The binder covered a patch of a bacterial HEPN domain protein where a largely nonpolar helical surface lay between charged loops. Every structure and every verdict on binding here was computed, and none was measured.

Target sequence: MRHSRELADVLLRKAEQDEFALDKLIPDPNSPDEIIGFHAQQAIEKMLKAVLASAAVRYRYTHDLVELLDLLRKNSIACPKELEDVTALTPFAAILRYEDEVVQTERPLDRLWARACVRRVRVWAVSAMREKRTD

Starting minibinder, 89 residues: SSDESLEIALYYILMPYSVKKYKKERKELLEEIGEDDTEENSKKLNKFFDEFFKKMFKKEKKLIDKYKGTGKDFSNITDEELDKILDSL

Backbone model:
């Protein structure tokens, strides 16, 4: 349990770095929406993994938020229904990883919605880890 | 501009469509390969994830390029109609 708690804490601290980036990039109209979406997806990915790690649930190397949410449910970790909306950020994990060329979306991103998604997941993750700890 | 309006409308339609399609095809892949947490299955899932969204983003660009300026209305388009259009691109 000590190593899984330490991993969970590291993941939350790394997610804070993505949140810091979001807070710097969102107000700047020159910031690419792809990078904002990437950091929002990365923050949420790390928070979901932190909850899984705190519960000693193994997860594979993945950026897939759908898979991580399914894993939480399979392990009876209560996940509010409103968190399902964050799966819409899943594609942003793939958009900057195109090896042979830069792939850009022409889709606009609702930046305030993306930031709110990250906040909702953080609030839930902190609560979920606190409940697990007192058990 | 009207072209920006098309991109915004397609965003609100294409984003939930693409995730829904991904979920279905991922489930089909899992039924084929099994759910065992092996290195081989992990590589297949990661490859599928990257290829699916890479292909989807490329098709979205082709869709916008084809219908930009045409006045086509996507507001009531069904998933079946989207499947047909995207498969043709």
């Amino acid at each position: 349990m000590r190593h899984s708690r330490e991993l969970a804490d590291v993941l939350l601290r790394k997610a804070e770095q993505d949140e810091f980036a979001l807070d710097k990039l969102i107000p700047d109209p020159n910031s690419p929406d792809e990078i904002i979406g990437f950091h929002a997806q990365q923050a949420i990915e790390k928070m979901l993994k932190a909850v899984l790690a705190s519960a000693a649930v193994r997860y594979r190397y993945t950026h897939d938020l759908v898979e991580l949410l399914d894993l939480l449910r399979k392990n009876s970790i209560a996940c509010p229904k409103e968190l399902e909306d964050v799966t819409a950020l899943t594609p942003f994990a793939a958009i900057l990883r195109y090896e042979d060329e830069v792939v850009q979306t022409e889709r606009p991103l609702d930046r305030l919605w993306a930031r709110a998604c990250v906040r909702r997941v953080r609030v839930w993750a902190v609560s979920a880890m606190r409940e697990k700890r007192t058990d | 501009s009207s072209d920006e309006s098309l991109e915004i409308a397609l965003y609100y339609i294409l984003m939930p469509y693409s995730v829904k399609k991904y979920k279905k095809e991922r489930k089909e892949l899992l039924e084929e390969i099994g759910e065992d947490d092996t290195e081989e299955n992990s590589k297949k899932l990661n490859k599928f994830f990257d290829e699916f969204f890479k292909k989807m983003f490329k098709k979205e660009k082709k869709l916008i390029d084809k219908y930009k300026g045409t006045g086509k209305d996507f507001s009531n388009i069904t998933d079946e109609e989207l499947d047909k259009i995207l498969d043709s691109l």

Each variant was built on, and compared with, the best design so far, called the reference. Replacements were always in the binder.

The first variant changed F to H at position 49, in helix 2, where the phenyl ring rested against target D64, T90 and A93. Predicted binding was greatly reduced, and no reliable complex emerged. The smaller, more polar histidine probably suited this partly nonpolar surface poorly.

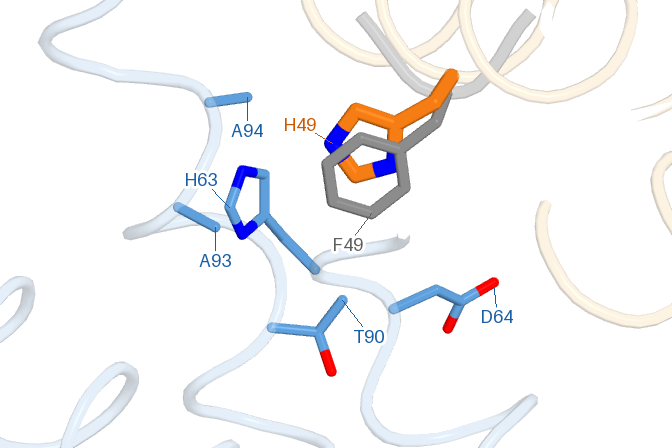
F to H at position 49, overlaid on the reference pose near target D64, T90 and A93, with the old side chain gray, the new one orange and target residues blue. In every panel, a dashed line is a polar contact in that particular model; some don't hold up in repeat predictions, and the text doesn't count them.

In helix 1, Y to R at position 22 replaced a ring that lay against target D64 and hydrogen-bonded to it. The modelled interaction became much weaker, with no dependable placement of the binder. Although arginine can pair with aspartate, its charge apparently could not substitute for tyrosine's shape and hydroxyl.

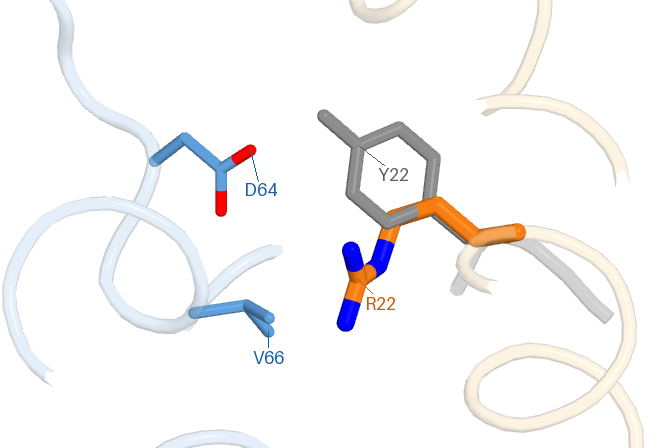
Y to R at position 22, overlaid on the reference pose near target D64 and V66.

Earlier in that helix, Y to R at position 11 replaced a ring lying on target R107 and P108. Predicted binding was greatly improved, and this variant became the reference. The arginine lay along target P108 and D110 and hydrogen-bonded to the L109 backbone, while binder P16 and F57 gained contacts with target A88 and V103, respectively. A slender, flexible side chain may have fitted this loop better than a rigid ring.

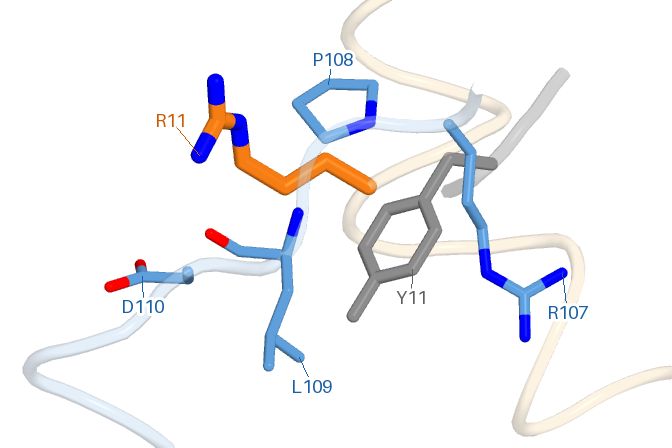
Y to R at position 11, beside target R107, P108, L109 and D110.

Next came M to Q at position 15, R to Y at position 26 and L to W at position 45. The methionine had touched target A88, F92 and R107, the arginine had formed salt bridges with D64 and E67, and the leucine had leaned on R60. The combination was predicted to be very harmful and gave no credible complex. Added polarity, lost charge pairing or extra bulk could each have been responsible.

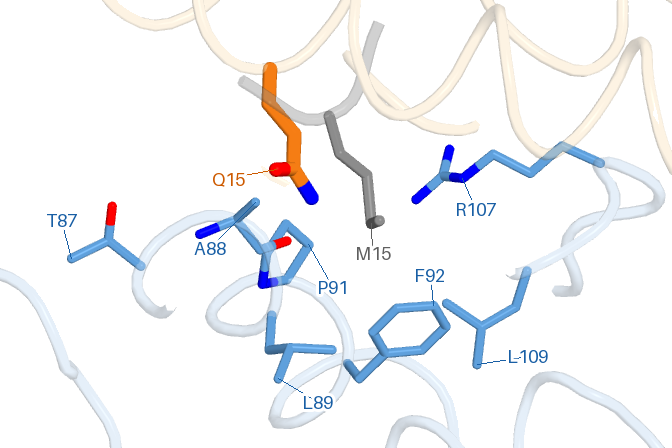
M to Q at position 15, overlaid on the reference pose near target A88, F92 and R107.

N to D at position 46 altered a helix 2 residue that hydrogen-bonded to target R60 and the Y61 backbone. Predicted binding was essentially unchanged, so the asparagine stayed. The aspartate formed a salt bridge with target R60 but lost the backbone bond, plausibly an even trade.

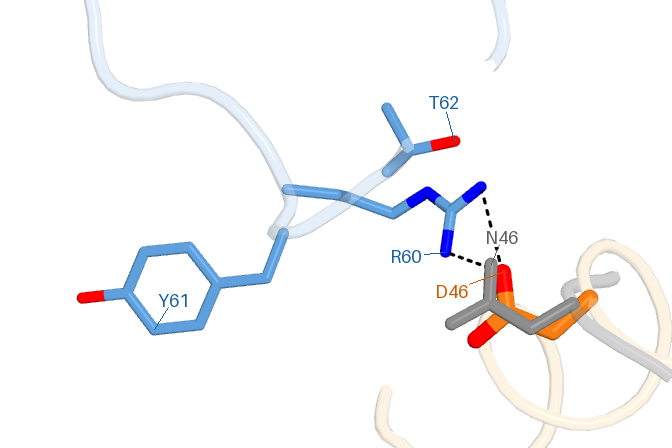
N to D at position 46, beside target R60, Y61 and T62.

Another variant combined S to A at position 42, F to M at position 49 and E to K at position 60, all in helix 2. The serine had hydrogen-bonded to target R60, the phenylalanine had covered H63, D64, T90 and A93, and the glutamate had paired with R107. It was predicted to bind much worse. The binder shifted, its alanine and lysine only grazed the target, and the methionine kept H63 and D64 but missed T90 and A93. Any of these losses might have mattered.

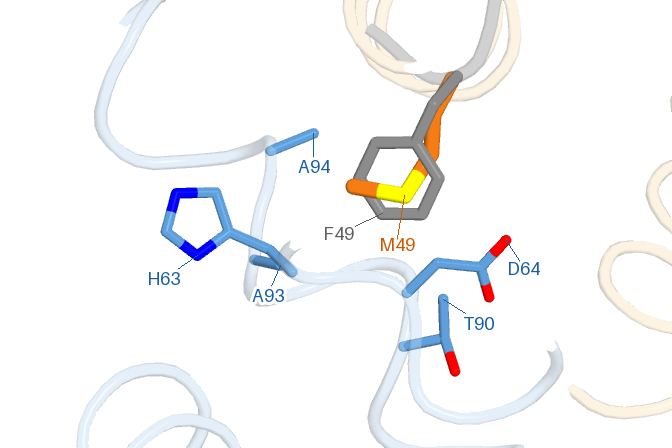
F to M at position 49, beside target H63, D64, T90 and A93.

L to M at position 10, K to R at position 54 and I to Y at position 64 were tried together. The leucine had touched target P108, the lysine Y98 and, through a salt bridge, E101, and the isoleucine E106. The set was predicted to be harmless but brought no gain and was not kept. Methionine and arginine retained target P108 and Y98, while the salt bridge vanished and the tyrosine found no lasting partner, suggesting that the lost contacts were dispensable.

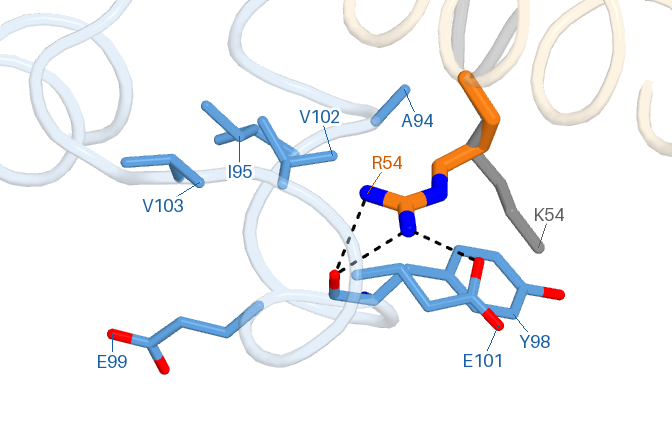
K to R at position 54, near target Y98 and E101.

The following variant carried L to Y at position 10, R to Y at position 11 and K to R at position 54. The first two old residues had contacted the target loop around P108, and the lysine Y98 and E101. The modelled interaction weakened sharply. Binder Y10 touched target R107, R54 kept Y98, and Y11 hydrogen-bonded to the backbone from R107 to L109, but binder Y12 lost target D110. Undoing the earlier replacement at position 11 was a likely cause, despite those hydrogen bonds.

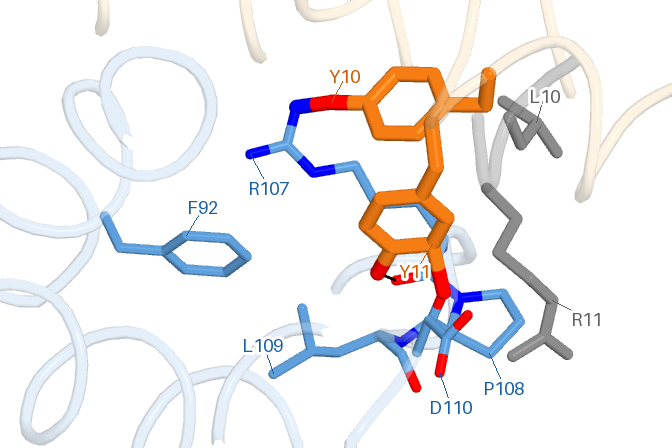
R to Y at position 11 and L to Y at position 10, beside target R107 to D110.

R to Y at position 26 was then joined with F to Y at position 49 and F to M at position 53. The arginine had paired with target D64 and E67, while both rings met T90, the second also touching P91. Predicted binding fell steeply, and the binder could not be placed reliably. Lost salt bridges or disturbed aromatic packing could explain this.

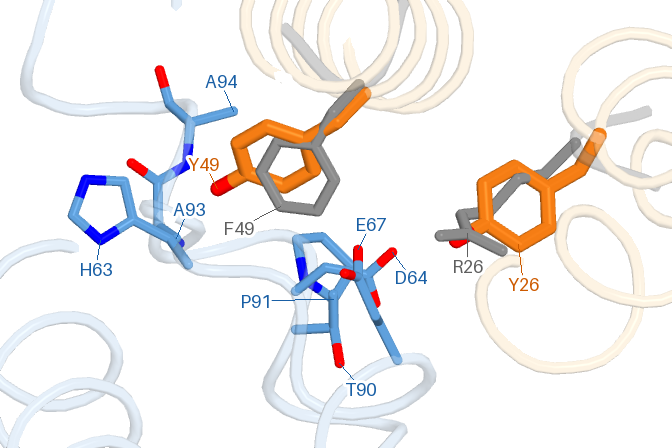
F to Y at position 49 and R to Y at position 26, overlaid on the reference pose near target D64, E67 and T90.

A further variant made R to Y at position 11, Y to R at position 12 and N to Q at position 46. Both old helix 1 residues had contacted target D110, and the asparagine had bonded to R60 and Y61. This was predicted to be very harmful. Binder Y11 lay on target R107 and L109, R12 had no stable partner, and Q46 only brushed T62 and H63. Polar anchors were lost in two separate places, which probably contributed.

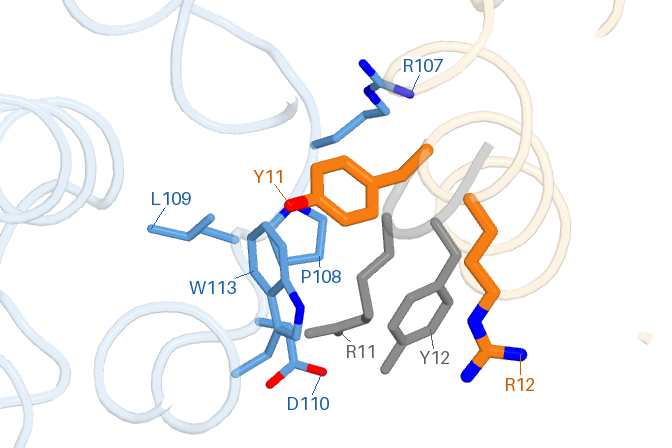
R to Y at position 11 and Y to R at position 12, near target R107, L109 and D110.

T to S at position 38 changed a loop residue with no persistent target contact. Predicted binding stayed about the same, and the threonine was retained. Serine also stayed clear of the target, so the missing methyl group presumably mattered little.

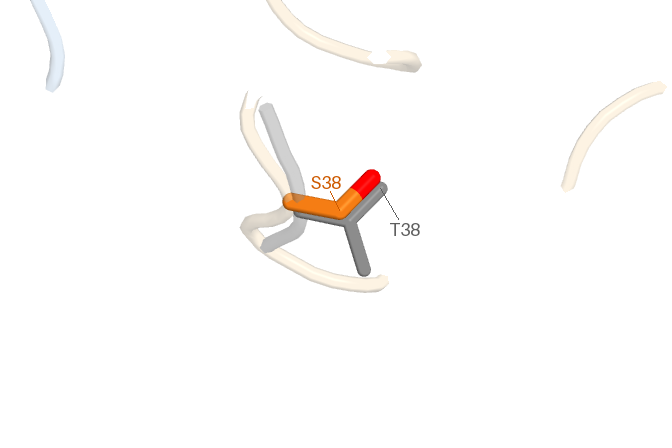
T to S at position 38, with no target residue near enough to draw.

The next set comprised R to Q at position 26, L to Y at position 45 and D to Q at position 50. The old residues had engaged target D64 and E67, R60, and Y98, respectively. The variant was predicted to bind far worse, without a trustworthy pose. Neutral glutamine could not reproduce the arginine's salt bridges, though the other replacements may have shared the blame.

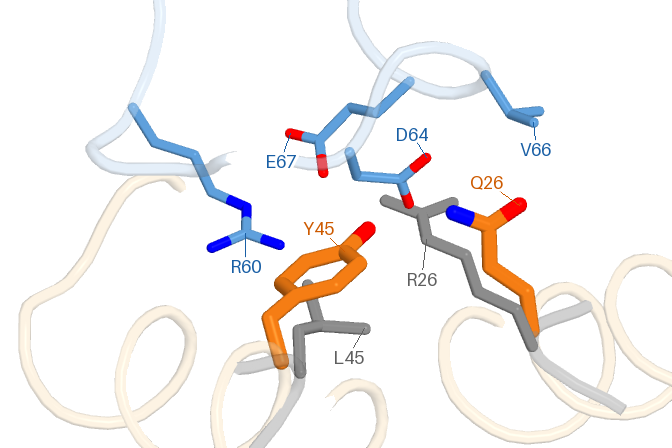
R to Q at position 26 and L to Y at position 45, overlaid on the reference pose near target R60, D64 and E67.

R to M at position 11 replaced the side chain that touched target P108 and D110 and bonded to the L109 backbone. The modelled interaction held roughly steady, and arginine remained in the reference. Methionine kept both packing contacts without the hydrogen bond, implying that a long, flexible shape counted for more here than charge.

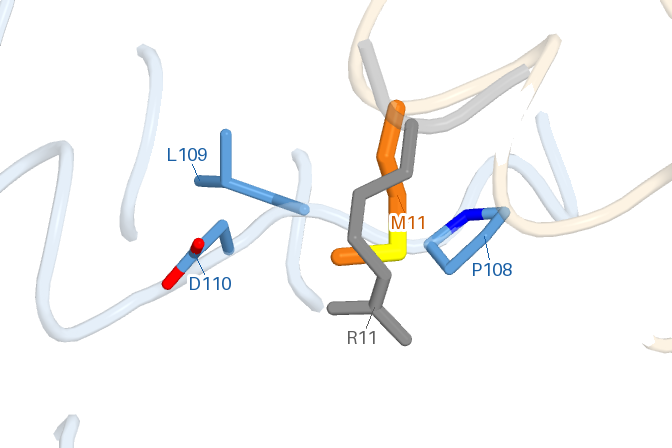
R to M at position 11, beside target P108, L109 and D110.

Within helix 1, P to K at position 16 accompanied K to H at position 23 and R to A at position 26. The proline had touched target A88, the lysine V66, and the arginine D64 and E67. Predicted binding was severely reduced, leaving no convincing complex. Removal of binder R26 was again a suspect, although losing the proline could also have reshaped the helix.

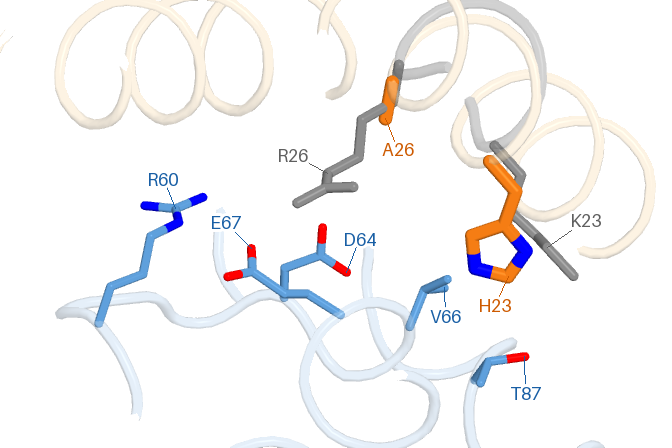
K to H at position 23 and R to A at position 26, overlaid on the reference pose near target D64, V66 and E67.

Y to G at position 22, F to W at position 49 and K to R at position 58 came next. Both rings had met target D64, and the lysine had paired with E101. The modelled interaction was far weaker, and the binder's position was uncertain. Glycine may have left a gap and loosened the helix, while tryptophan may have crowded its site.

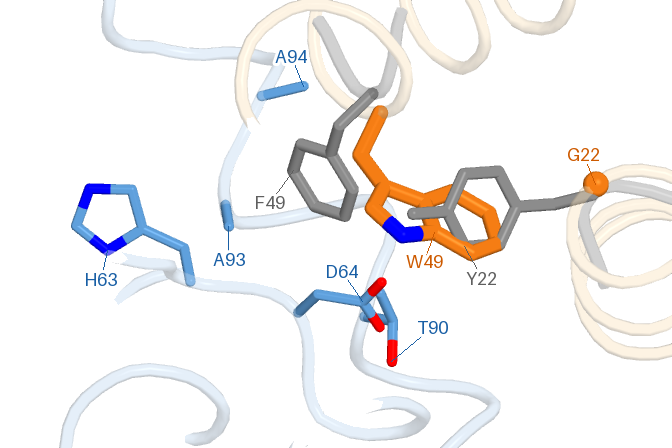
F to W at position 49 and Y to G at position 22, overlaid on the reference pose near target D64, T90 and A93.

M to Q at position 15 reappeared with K to G at position 54 and K to E at position 84. The methionine had touched target A88, F92 and R107, and K54 had reached Y98 and E101, while binder K84, in helix 3, had no regular partner. Predicted binding dropped markedly. The binder moved, Q15 and G54 made only faint contact, and E84 remained unengaged. Poorer packing on both interface helices was a plausible cause.

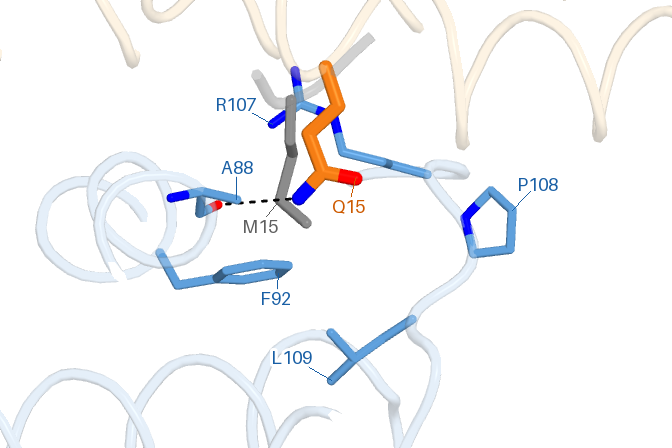
M to Q at position 15, near target A88, F92 and R107.

Another combination was E to S at position 4, E to K at position 32 and E to Y at position 60. The first two glutamates, in helix 1, had no sustained target contact, and the third formed a salt bridge with target R107. Predicted binding was improved, and this variant became the reference. Binder S4 and K32 stayed off the target, and Y60 merely skimmed target V103. The pose shifted, bringing binder E7 and R11 into new contacts with target R107, while binder M15 lost that partner. Less negative charge near an acidic surface may have helped, but the new side chains' contacts did not explain the gain, and no single replacement could be credited.

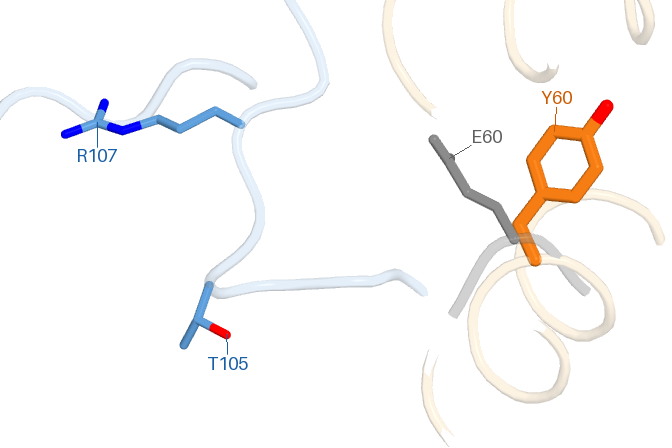
E to Y at position 60, near target T105 and R107.

L to Y at position 10 was tested alone, where leucine now touched target E106 and P108. It was predicted to be harmless, with no advantage, and was not adopted. The tyrosine kept target P108, and contacts gained by binder L14 and M15 may have offset those lost by E7 and R11.

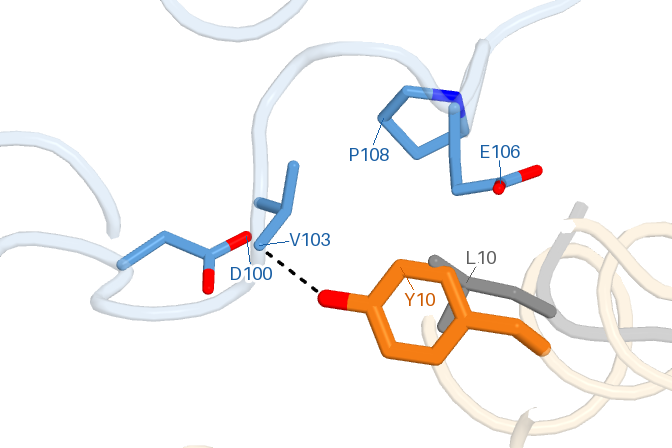
L to Y at position 10, near target E106 and P108.

The best design overall therefore carried S4, R11, K32 and Y60. It was predicted to bind much better than the starting design, with a confidently modelled interface.

Final sequence: SSDSSLEIALRYILMPYSVKKYKKERKELLEKIGEDDTEENSKKLNKFFDEFFKKMFKKYKKLIDKYKGTGKDFSNITDEELDKILDSL

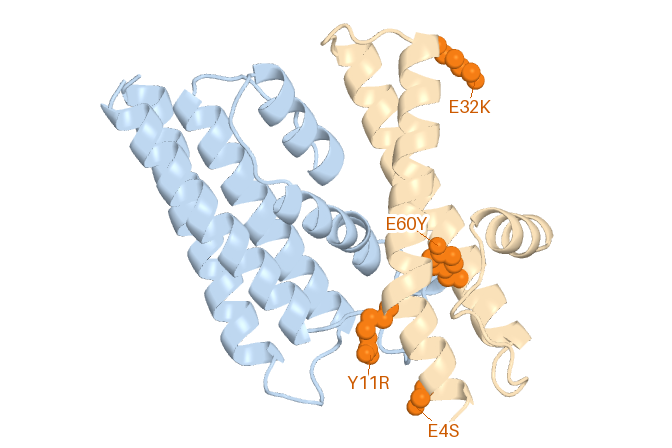
The whole final complex, with the target pale blue, the binder pale orange and side chains that differ from the start as orange spheres.

For this target, the predictions favored phenylalanine at binder position 49, over target T90 and A93, and tyrosine at position 22, against target D64. Histidine at the former and arginine at the latter were each enough to undo the modelled complex. Position 11 did best with a long, flexible side chain, arginine or methionine, along target P108 and D110. Position 46 accepted asparagine or aspartate facing target R60, and position 10 accepted leucine or tyrosine.

Evidence from combined replacements was less certain. It favored keeping binder R26 paired with target D64 and E67, Y12 bonded to target D110, and nonpolar M15 and F53 around target P91. It also favored S4, K32 and Y60 as a group. The changes to avoid, by these predictions, were tyrosine at position 11, loss of the positive charge at position 26, and polar or differently sized substitutes for the central aromatic rings.